User: What is the target, and where on it is the binding site?

Advisor: It is a NIPSNAP domain-containing protein from Microbacteriaceae, possibly just one domain. The site spans two helical stretches and an adjoining loop. All structures and binding effects here are computed, not measured.

User: Here is the target: MRPPSTEPRVVQLRRYQLAPGSYAEFTQWWAERMRPLRLAAGFAIDFAYGLPESEEFVWAVSAAGDRTDFLALEAAYLASEARAEVMLTQPERALSMRVGFVDQVG

And the starting nanobody: QVQLQESGGGLVEAGGSLRLSCLGSGLYFRITNAGWFRQAPGKEREFVASINRSGTETNYADSVKGRFTISRDNAKNTVYLQMSSLKPEDTAVYYCAGAIKFKAAVWGQGTQVTVSS

Predicted complex (target, then binder):
Amino acid sequence: MRPPSTEPRVVQLRRYQLAPGSYAEFTQWWAERMRPLRLAAGFAIDFAYGLPESEEFVWAVSAAGDRTDFLALEAAYLASEARAEVMLTQPERALSMRVGFVDQVG
Amino acid sequence: QVQLQESGGGLVEAGGSLRLSCLGSGLYFRITNAGWFRQAPGKEREFVASINRSGTETNYADSVKGRFTISRDNAKNTVYLQMSSLKPEDTAVYYCAGAIKFKAAVWGQGTQVTVSS
């Protein structure tokens, strides 16, 4: 992570519907394994919130630069052994994911 | 106390098939996600395929999708990797891995697969 900068940042919002009954295990795994993995890969975590009654998880990941820079960082991350090993420890997979780039409003 | 032992590797011609097996010891193996990874000389170890505890969900690296199939037989404490349409690029040591919840993976010692052109 770089010092504070005027450079643009790209934010990707990730919204998950979790498998029934998996909320506690998934959110613990995310905090203990996924968050450190993303940070080590060069992303920032802008926020992460769980919705326990509906078993949803909503979080945002960002990187400096433009969308091309984000996609290059993401490609390296997706191919990394570190990610593959962490994903092996993942509890039940999310039932669905909605992922998209977003603009800051305000 | 989980131990993993791979078998089924060997020399095979391009276009051929092999089935790798990963035998797990201990009761804990049935309750863990499992996967196959491979490492070619001079390269980083890479993900190949994974399967969840119940065998209901699988994932594949793009480079093997459509050619490799992971499966498991929990009664036999065994995870399989059926490899077909093999290419020289698939030449590597193949490692079985198992994970216990949030802990680091437990690894086998590996089995060599060599695909000749």

Numbering runs sequentially along each chain. What does F102S in the binder's CDR3 do?

Advisor: It is predicted to boost binding. The starting design has no reliable pose, whereas Ser102 hydrogen-bonds to target Glu25 and rests against Trp29 and Pro91. A small polar side chain may fit here more easily than a ring. This variant becomes the parent, the best design so far, on which further substitutions are made.

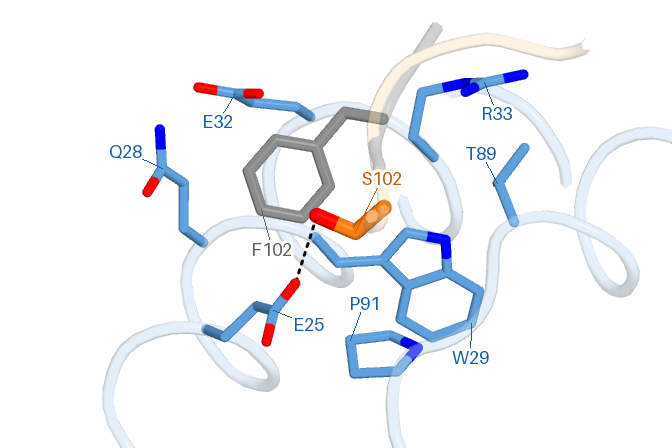
F102S near target Glu25, Trp29 and Pro91, with the old side chain gray, the new one orange and target residues blue. Only one of the repeated predictions is pictured each time, with dashes for its possible hydrogen bonds; the description keeps to bonds found in a majority of the models.

User: What about A97V, at the base of CDR3?

Advisor: The modelled interface deteriorates. Ala97 only grazes target Leu88, and with valine the pose becomes uncertain, perhaps because a branched side chain lacks room. Alanine stays.

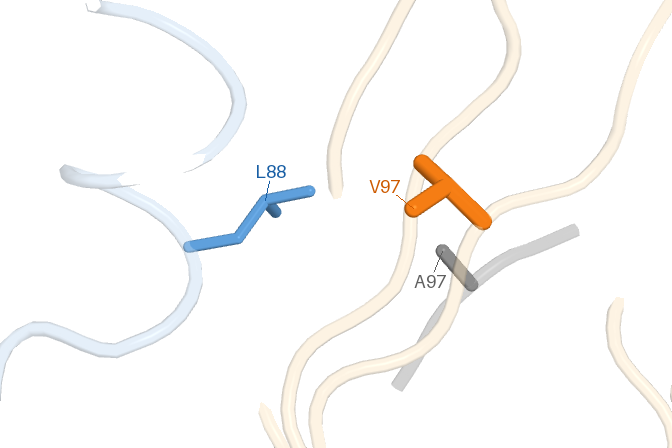
A97V beside target Leu88.

User: And S50G in CDR2, with G98L and A99P in CDR3?

Advisor: That variant is a far poorer predicted binder, with no dependable pose. In the parent, Ser50 and Gly98 brush target Leu88, while Ala99 packs against Leu88 and Thr89. Leucine adds bulk and proline constrains the backbone, but their effects cannot be separated.

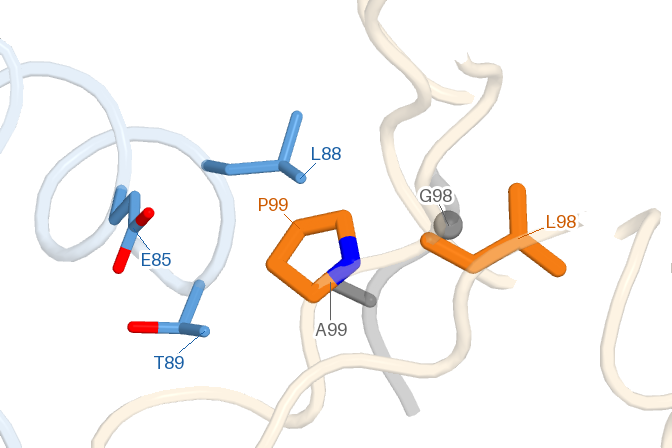
A99P and G98L overlaid on the parent's pose, near target Glu85, Leu88 and Thr89.

User: How does G35T in CDR1 fare with A99Q and S102N?

Advisor: Together they are predicted to diminish binding sharply. All three enlarge small residues: Gly35 near target Leu88, Ala99 against Leu88 and Thr89, and Ser102 at Glu25. Crowding could explain why no convincing pose remains.

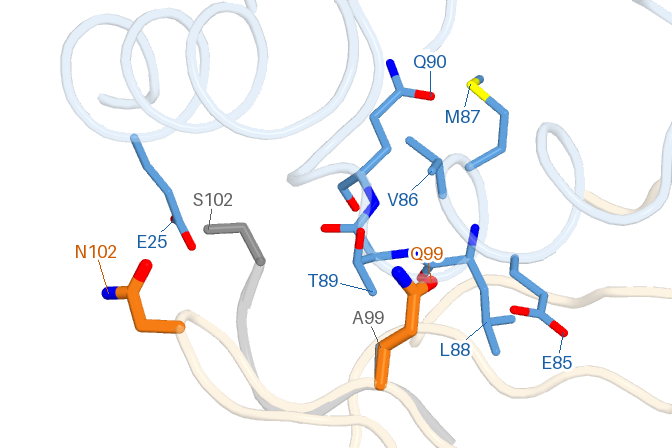
S102N and A99Q overlaid on the parent's pose, near target Glu25 and the Glu85 to Gln90 stretch.

User: What happens with A105L in CDR3?

Advisor: The modelled interface improves. Ala105 hardly reaches target Leu88, but leucine packs against Glu85, Leu88 and Thr89. The added nonpolar surface seems to outweigh the loss of binder Ala99's packing on Leu88. Leu105 is carried forward.

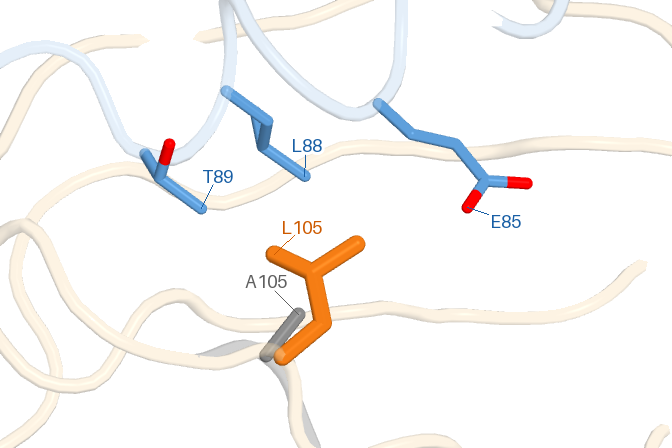
A105L beside target Glu85, Leu88 and Thr89.

User: Next, N33P and A34V in CDR1, plus S102D?

Advisor: The result is a much poorer predicted binder whose placement is unresolved. The parent's Asn33 hydrogen-bonds to the target backbone at Leu88 and Gln90, which proline's side chain cannot do. Valine enlarges Ala34 near Leu88, and Asp102 would bring negative charge toward target Glu25. Any of these could contribute.

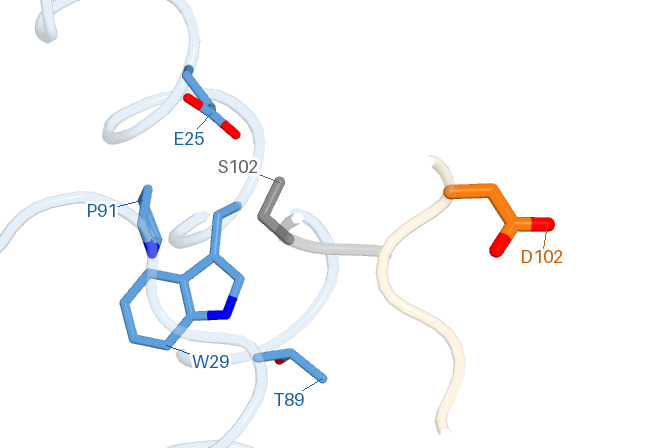
S102D overlaid on the parent's pose, near target Glu25, Trp29, Thr89 and Pro91.

User: What of G35A, S102V and L105M?

Advisor: The modelled interface deteriorates badly, leaving no trustworthy pose. Alanine adds a methyl near target Leu88, valine lacks the hydroxyl Ser102 offers Glu25, and methionine replaces the well-packed Leu105 with a more flexible chain. No single cause can be assigned.

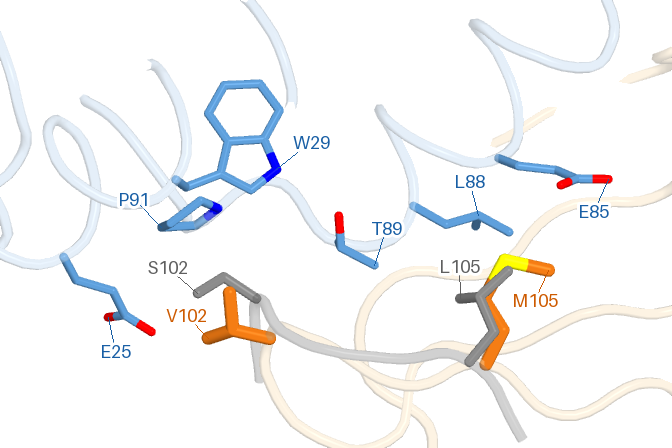
S102V and L105M near target Glu25, Trp29, Glu85, Leu88, Thr89 and Pro91.

User: And N33K with K101M and L105P in CDR3?

Advisor: This set is predicted to diminish binding greatly, and the pose is uncertain. Lys101 only skims target Glu25 and Thr89, but Asn33 and Leu105 both engage Leu88, so changing them together plausibly removes two anchors.

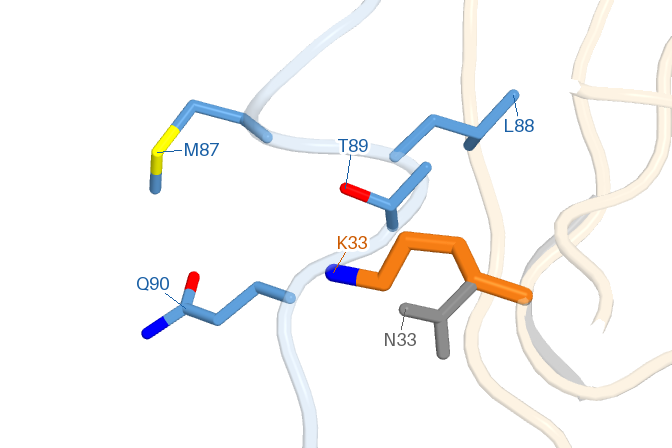
N33K overlaid on the parent's pose, near target Met87 to Gln90.

User: How about S54A and N59D in CDR2, with A104N in CDR3?

Advisor: This is a better predicted binder. Asp59 forms a salt bridge to target Arg93, where Asn59 has no steady contact. Position 54 has no lasting contact either way, and position 104 still just brushes Arg33 and Thr89. The charge pair is a plausible explanation, though it is not isolated. All three pass into the new parent.

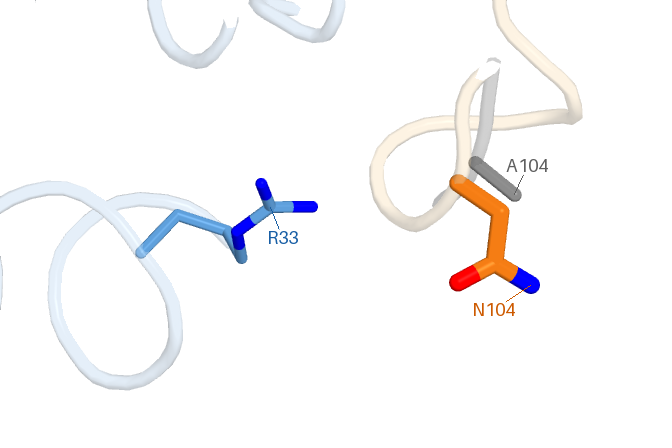
A104N beside target Arg33.

User: What do N33F, S50L and E57D do across CDR1 and CDR2?

Advisor: They are predicted to diminish binding severely, with no reliable pose. Phenylalanine cannot make Asn33's side-chain hydrogen bonds, and leucine adds bulk near target Leu88. Aspartate keeps Glu57's charge but shortens its reach toward its salt-bridge partner, target Arg93. Their shares are unknown.

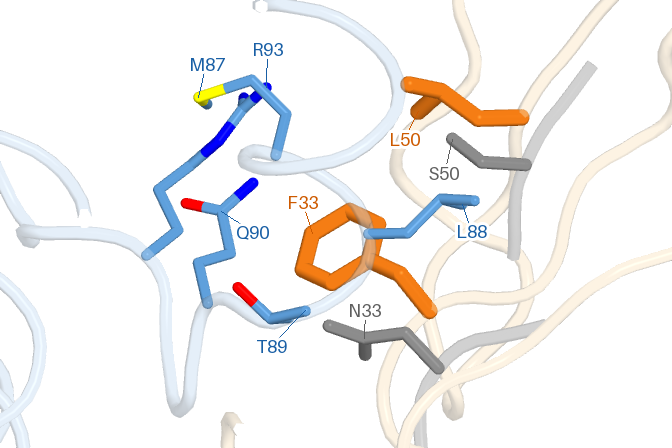
N33F and S50L near target Met87 to Gln90 and Arg93.

User: And A34R, G35D and L105N?

Advisor: The modelled interface deteriorates heavily, and no pose is convincing. Two small residues near target Leu88 become charged, while the leucine packed against it turns polar. That chemistry probably suits this nonpolar spot poorly.

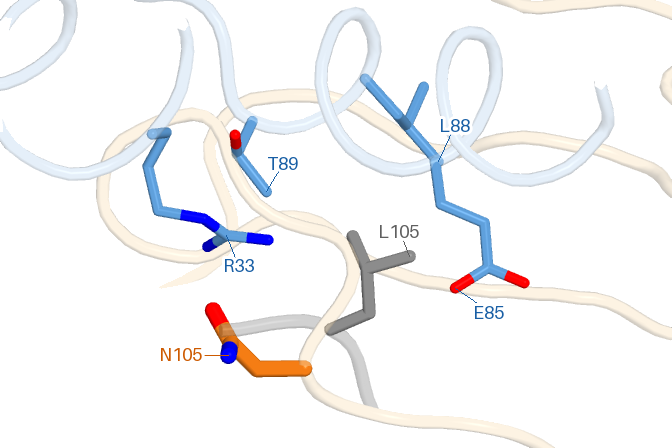
L105N overlaid on the parent's pose, near target Arg33, Glu85, Leu88 and Thr89.

User: What does K103N do in CDR3?

Advisor: It makes a poorer predicted binder. The backbone hydrogen bond to target Arg33 survives, but Lys103's salt bridge to Glu32 goes. Elsewhere, binder Asp59 loses its bridge to Arg93, and Ser102 loses its hydrogen bond to Glu25 and packing on Trp29. The parent keeps lysine.

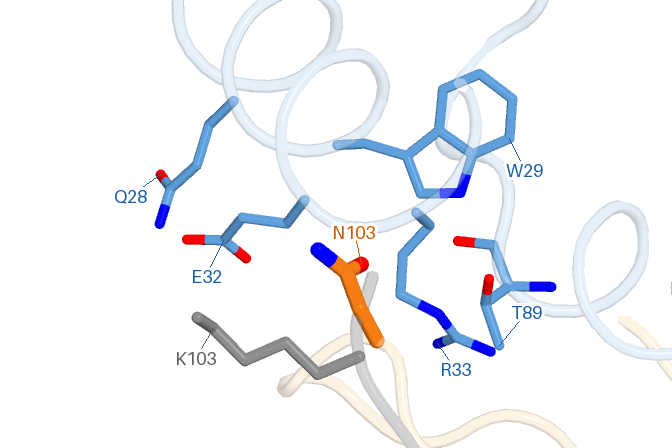
K103N near target Gln28, Trp29, Glu32, Arg33 and Thr89.

User: And K103Q?

Advisor: Predicted binding is essentially unchanged, so the parent stands. Glutamine keeps the backbone bond to target Arg33 while losing the Glu32 bridge and the same Ser102 contacts, which suggests these are dispensable. Unlike asparagine, it leaves binder Asp59's bridge intact, possibly explaining the difference.

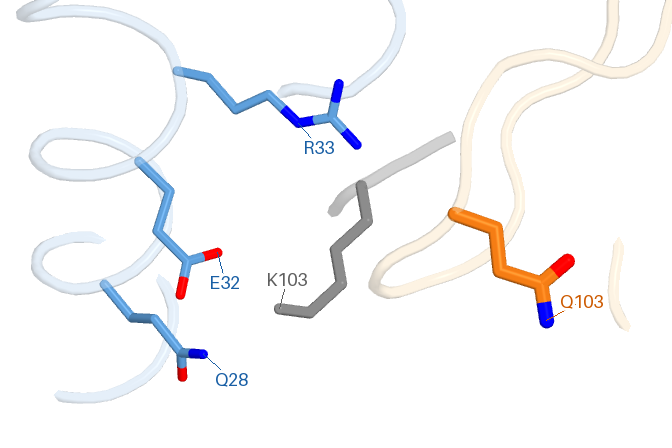
K103Q near target Gln28, Glu32 and Arg33.

User: What about G35S alone?

Advisor: It is predicted to diminish binding markedly. Serine packs against target Leu88, which glycine only grazes, and binder Ser102 gains a backbone hydrogen bond to Thr89. However, Ala99 stops packing on Thr89, and Ser102 loses its Glu25 and Trp29 contacts. Even a small side chain may displace the binder, though these contacts do not fully explain so large a drop.

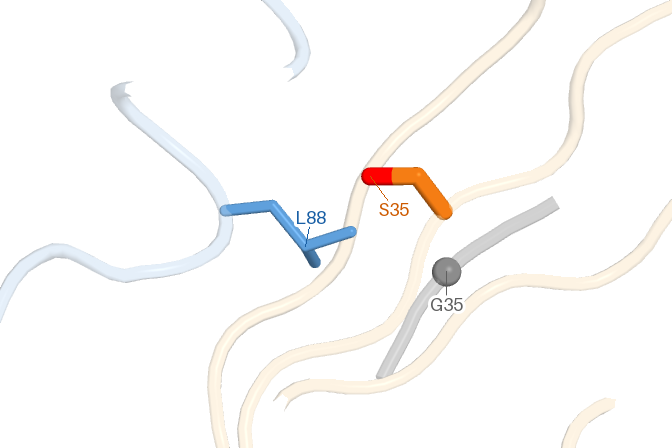
G35S beside target Leu88.

User: How does K103F fare?

Advisor: The modelled interface improves. Phenylalanine gives up the salt bridge to target Glu32 but packs against Glu25, Gln28, Trp29, Glu32, Arg33 and Pro91, keeping the backbone bond to Arg33. The ring probably suits Trp29, Pro91 and the carbon stems of their polar neighbors. Binder Ala99's packing on Thr89 and Ser102's Glu25 and Trp29 contacts are lost. This variant becomes the parent.

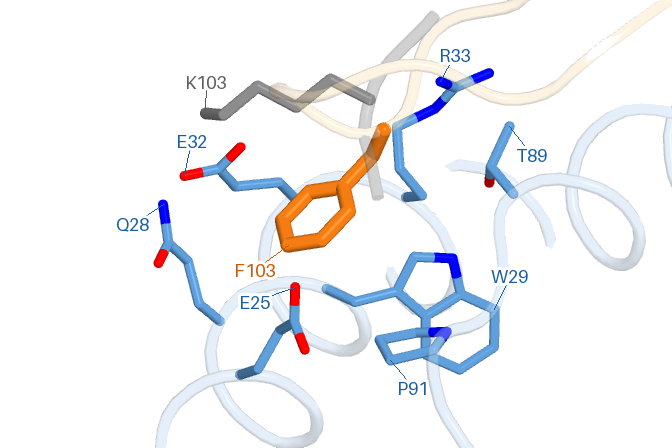
K103F among target Glu25, Gln28, Trp29, Glu32, Arg33, Thr89 and Pro91.

User: And F103E?

Advisor: That is a far poorer predicted binder. The ring's packing and the backbone bond vanish, leaving only a glancing contact with target Arg33. Target Glu25 and Glu32 may also repel the new charge.

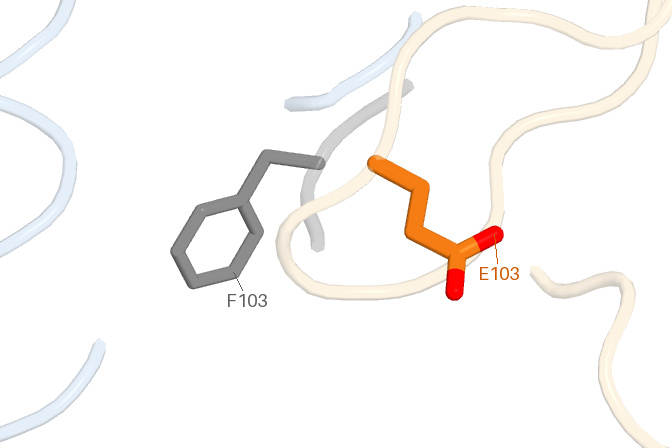
F103E with the parent overlaid on the new pose, and no target residue close enough to draw.

User: What does G35Y do?

Advisor: The modelled interface deteriorates drastically, with no dependable pose. Tyrosine likely cannot fit where glycine lies beside target Leu88, consistent with the serine result.

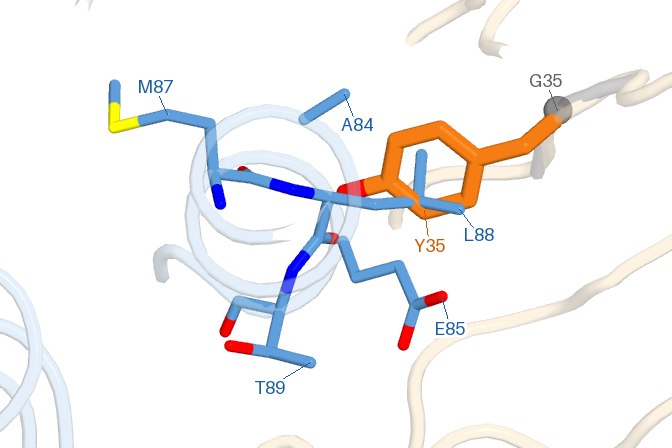
G35Y overlaid on the parent's pose, near target Ala84, Glu85, Met87, Leu88 and Thr89.

User: And E57S in CDR2?

Advisor: Predicted binding holds about level. Glu57 packs against target Arg93 and forms a salt bridge with it, whereas serine scarcely reaches it. Binder Ala99 regains packing on Thr89, so the bridge may be minor or compensated. The parent retains Glu57.

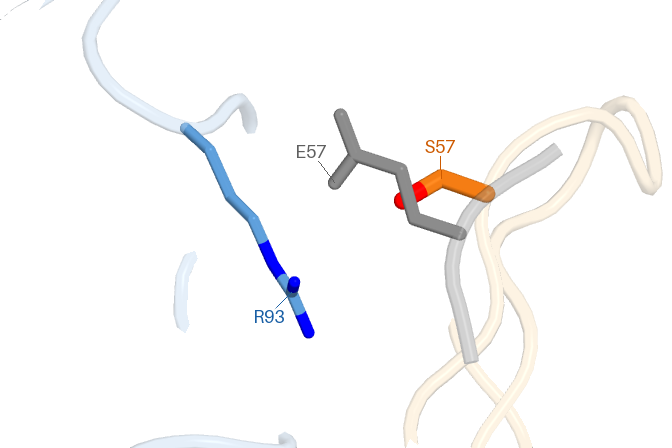
E57S beside target Arg93.

User: What about the reversion L105A?

Advisor: It is predicted to diminish binding. Packing against target Glu85, Leu88 and Thr89 fades to light contact. In the binder's framework, Phe37 stops packing on Glu85 and Leu88, and Arg45 loses its bridge to Glu85. New hydrogen bonds, from binder Phe103's backbone to Thr89 and Trp107 to Glu85, apparently do not compensate. Leucine stays.

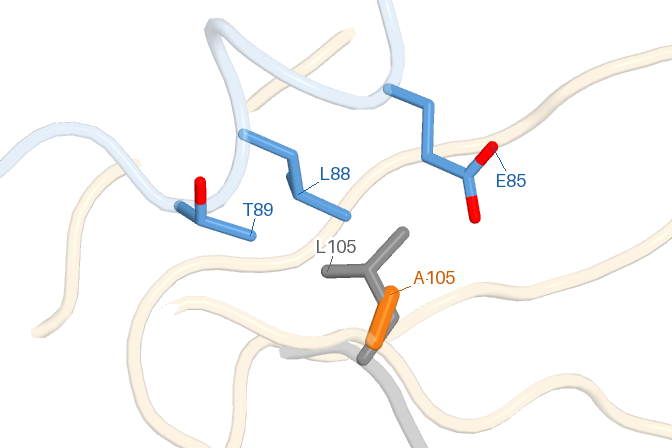
L105A beside target Glu85, Leu88 and Thr89.

User: Which design is best overall?

Advisor: The one carrying S54A, N59D, F102S, K103F, A104N and A105L. It is a far better predicted binder than the start, with a confidently modelled interface.

Its sequence is: QVQLQESGGGLVEAGGSLRLSCLGSGLYFRITNAGWFRQAPGKEREFVASINRAGTETDYADSVKGRFTISRDNAKNTVYLQMSSLKPEDTAVYYCAGAIKSFNLVWGQGTQVTVSS

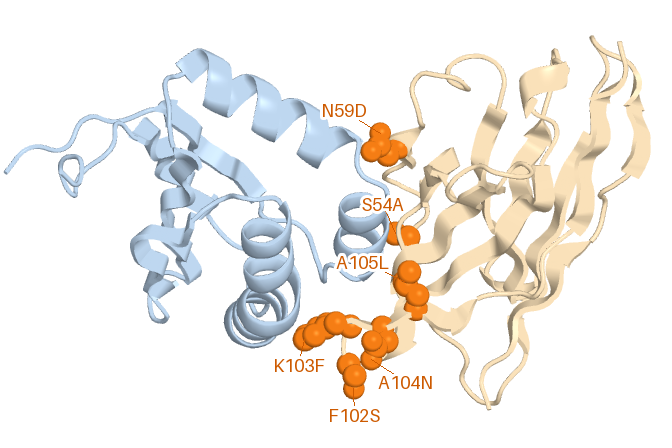
The final complex, with the target pale blue, the binder pale orange and side chains that differ from the start as orange spheres.

User: So what does this target want from a binder?

Advisor: The predictions favor two hydrophobic anchors in CDR3: an aromatic ring at 103 against the target's Trp29 and Pro91 patch, and leucine at 105 against Glu85, Leu88 and Thr89. Binder Asn33 supplies hydrogen bonds to the target backbone, though it is never varied alone. Framework Phe37, Phe47 and Trp107 pack along the helix from Glu81 to Leu88, while Arg45 pairs with Glu81 and Glu85. An acidic CDR2 residue can pair with target Arg93, but Glu57 appears optional.

The predictions also favor small binder residues beside these anchors: glycine at 35, alanine at 97 and serine rather than phenylalanine at 102. They argue against added bulk at 35 or 97, glutamate or asparagine at 103, and shrinking Leu105 to alanine.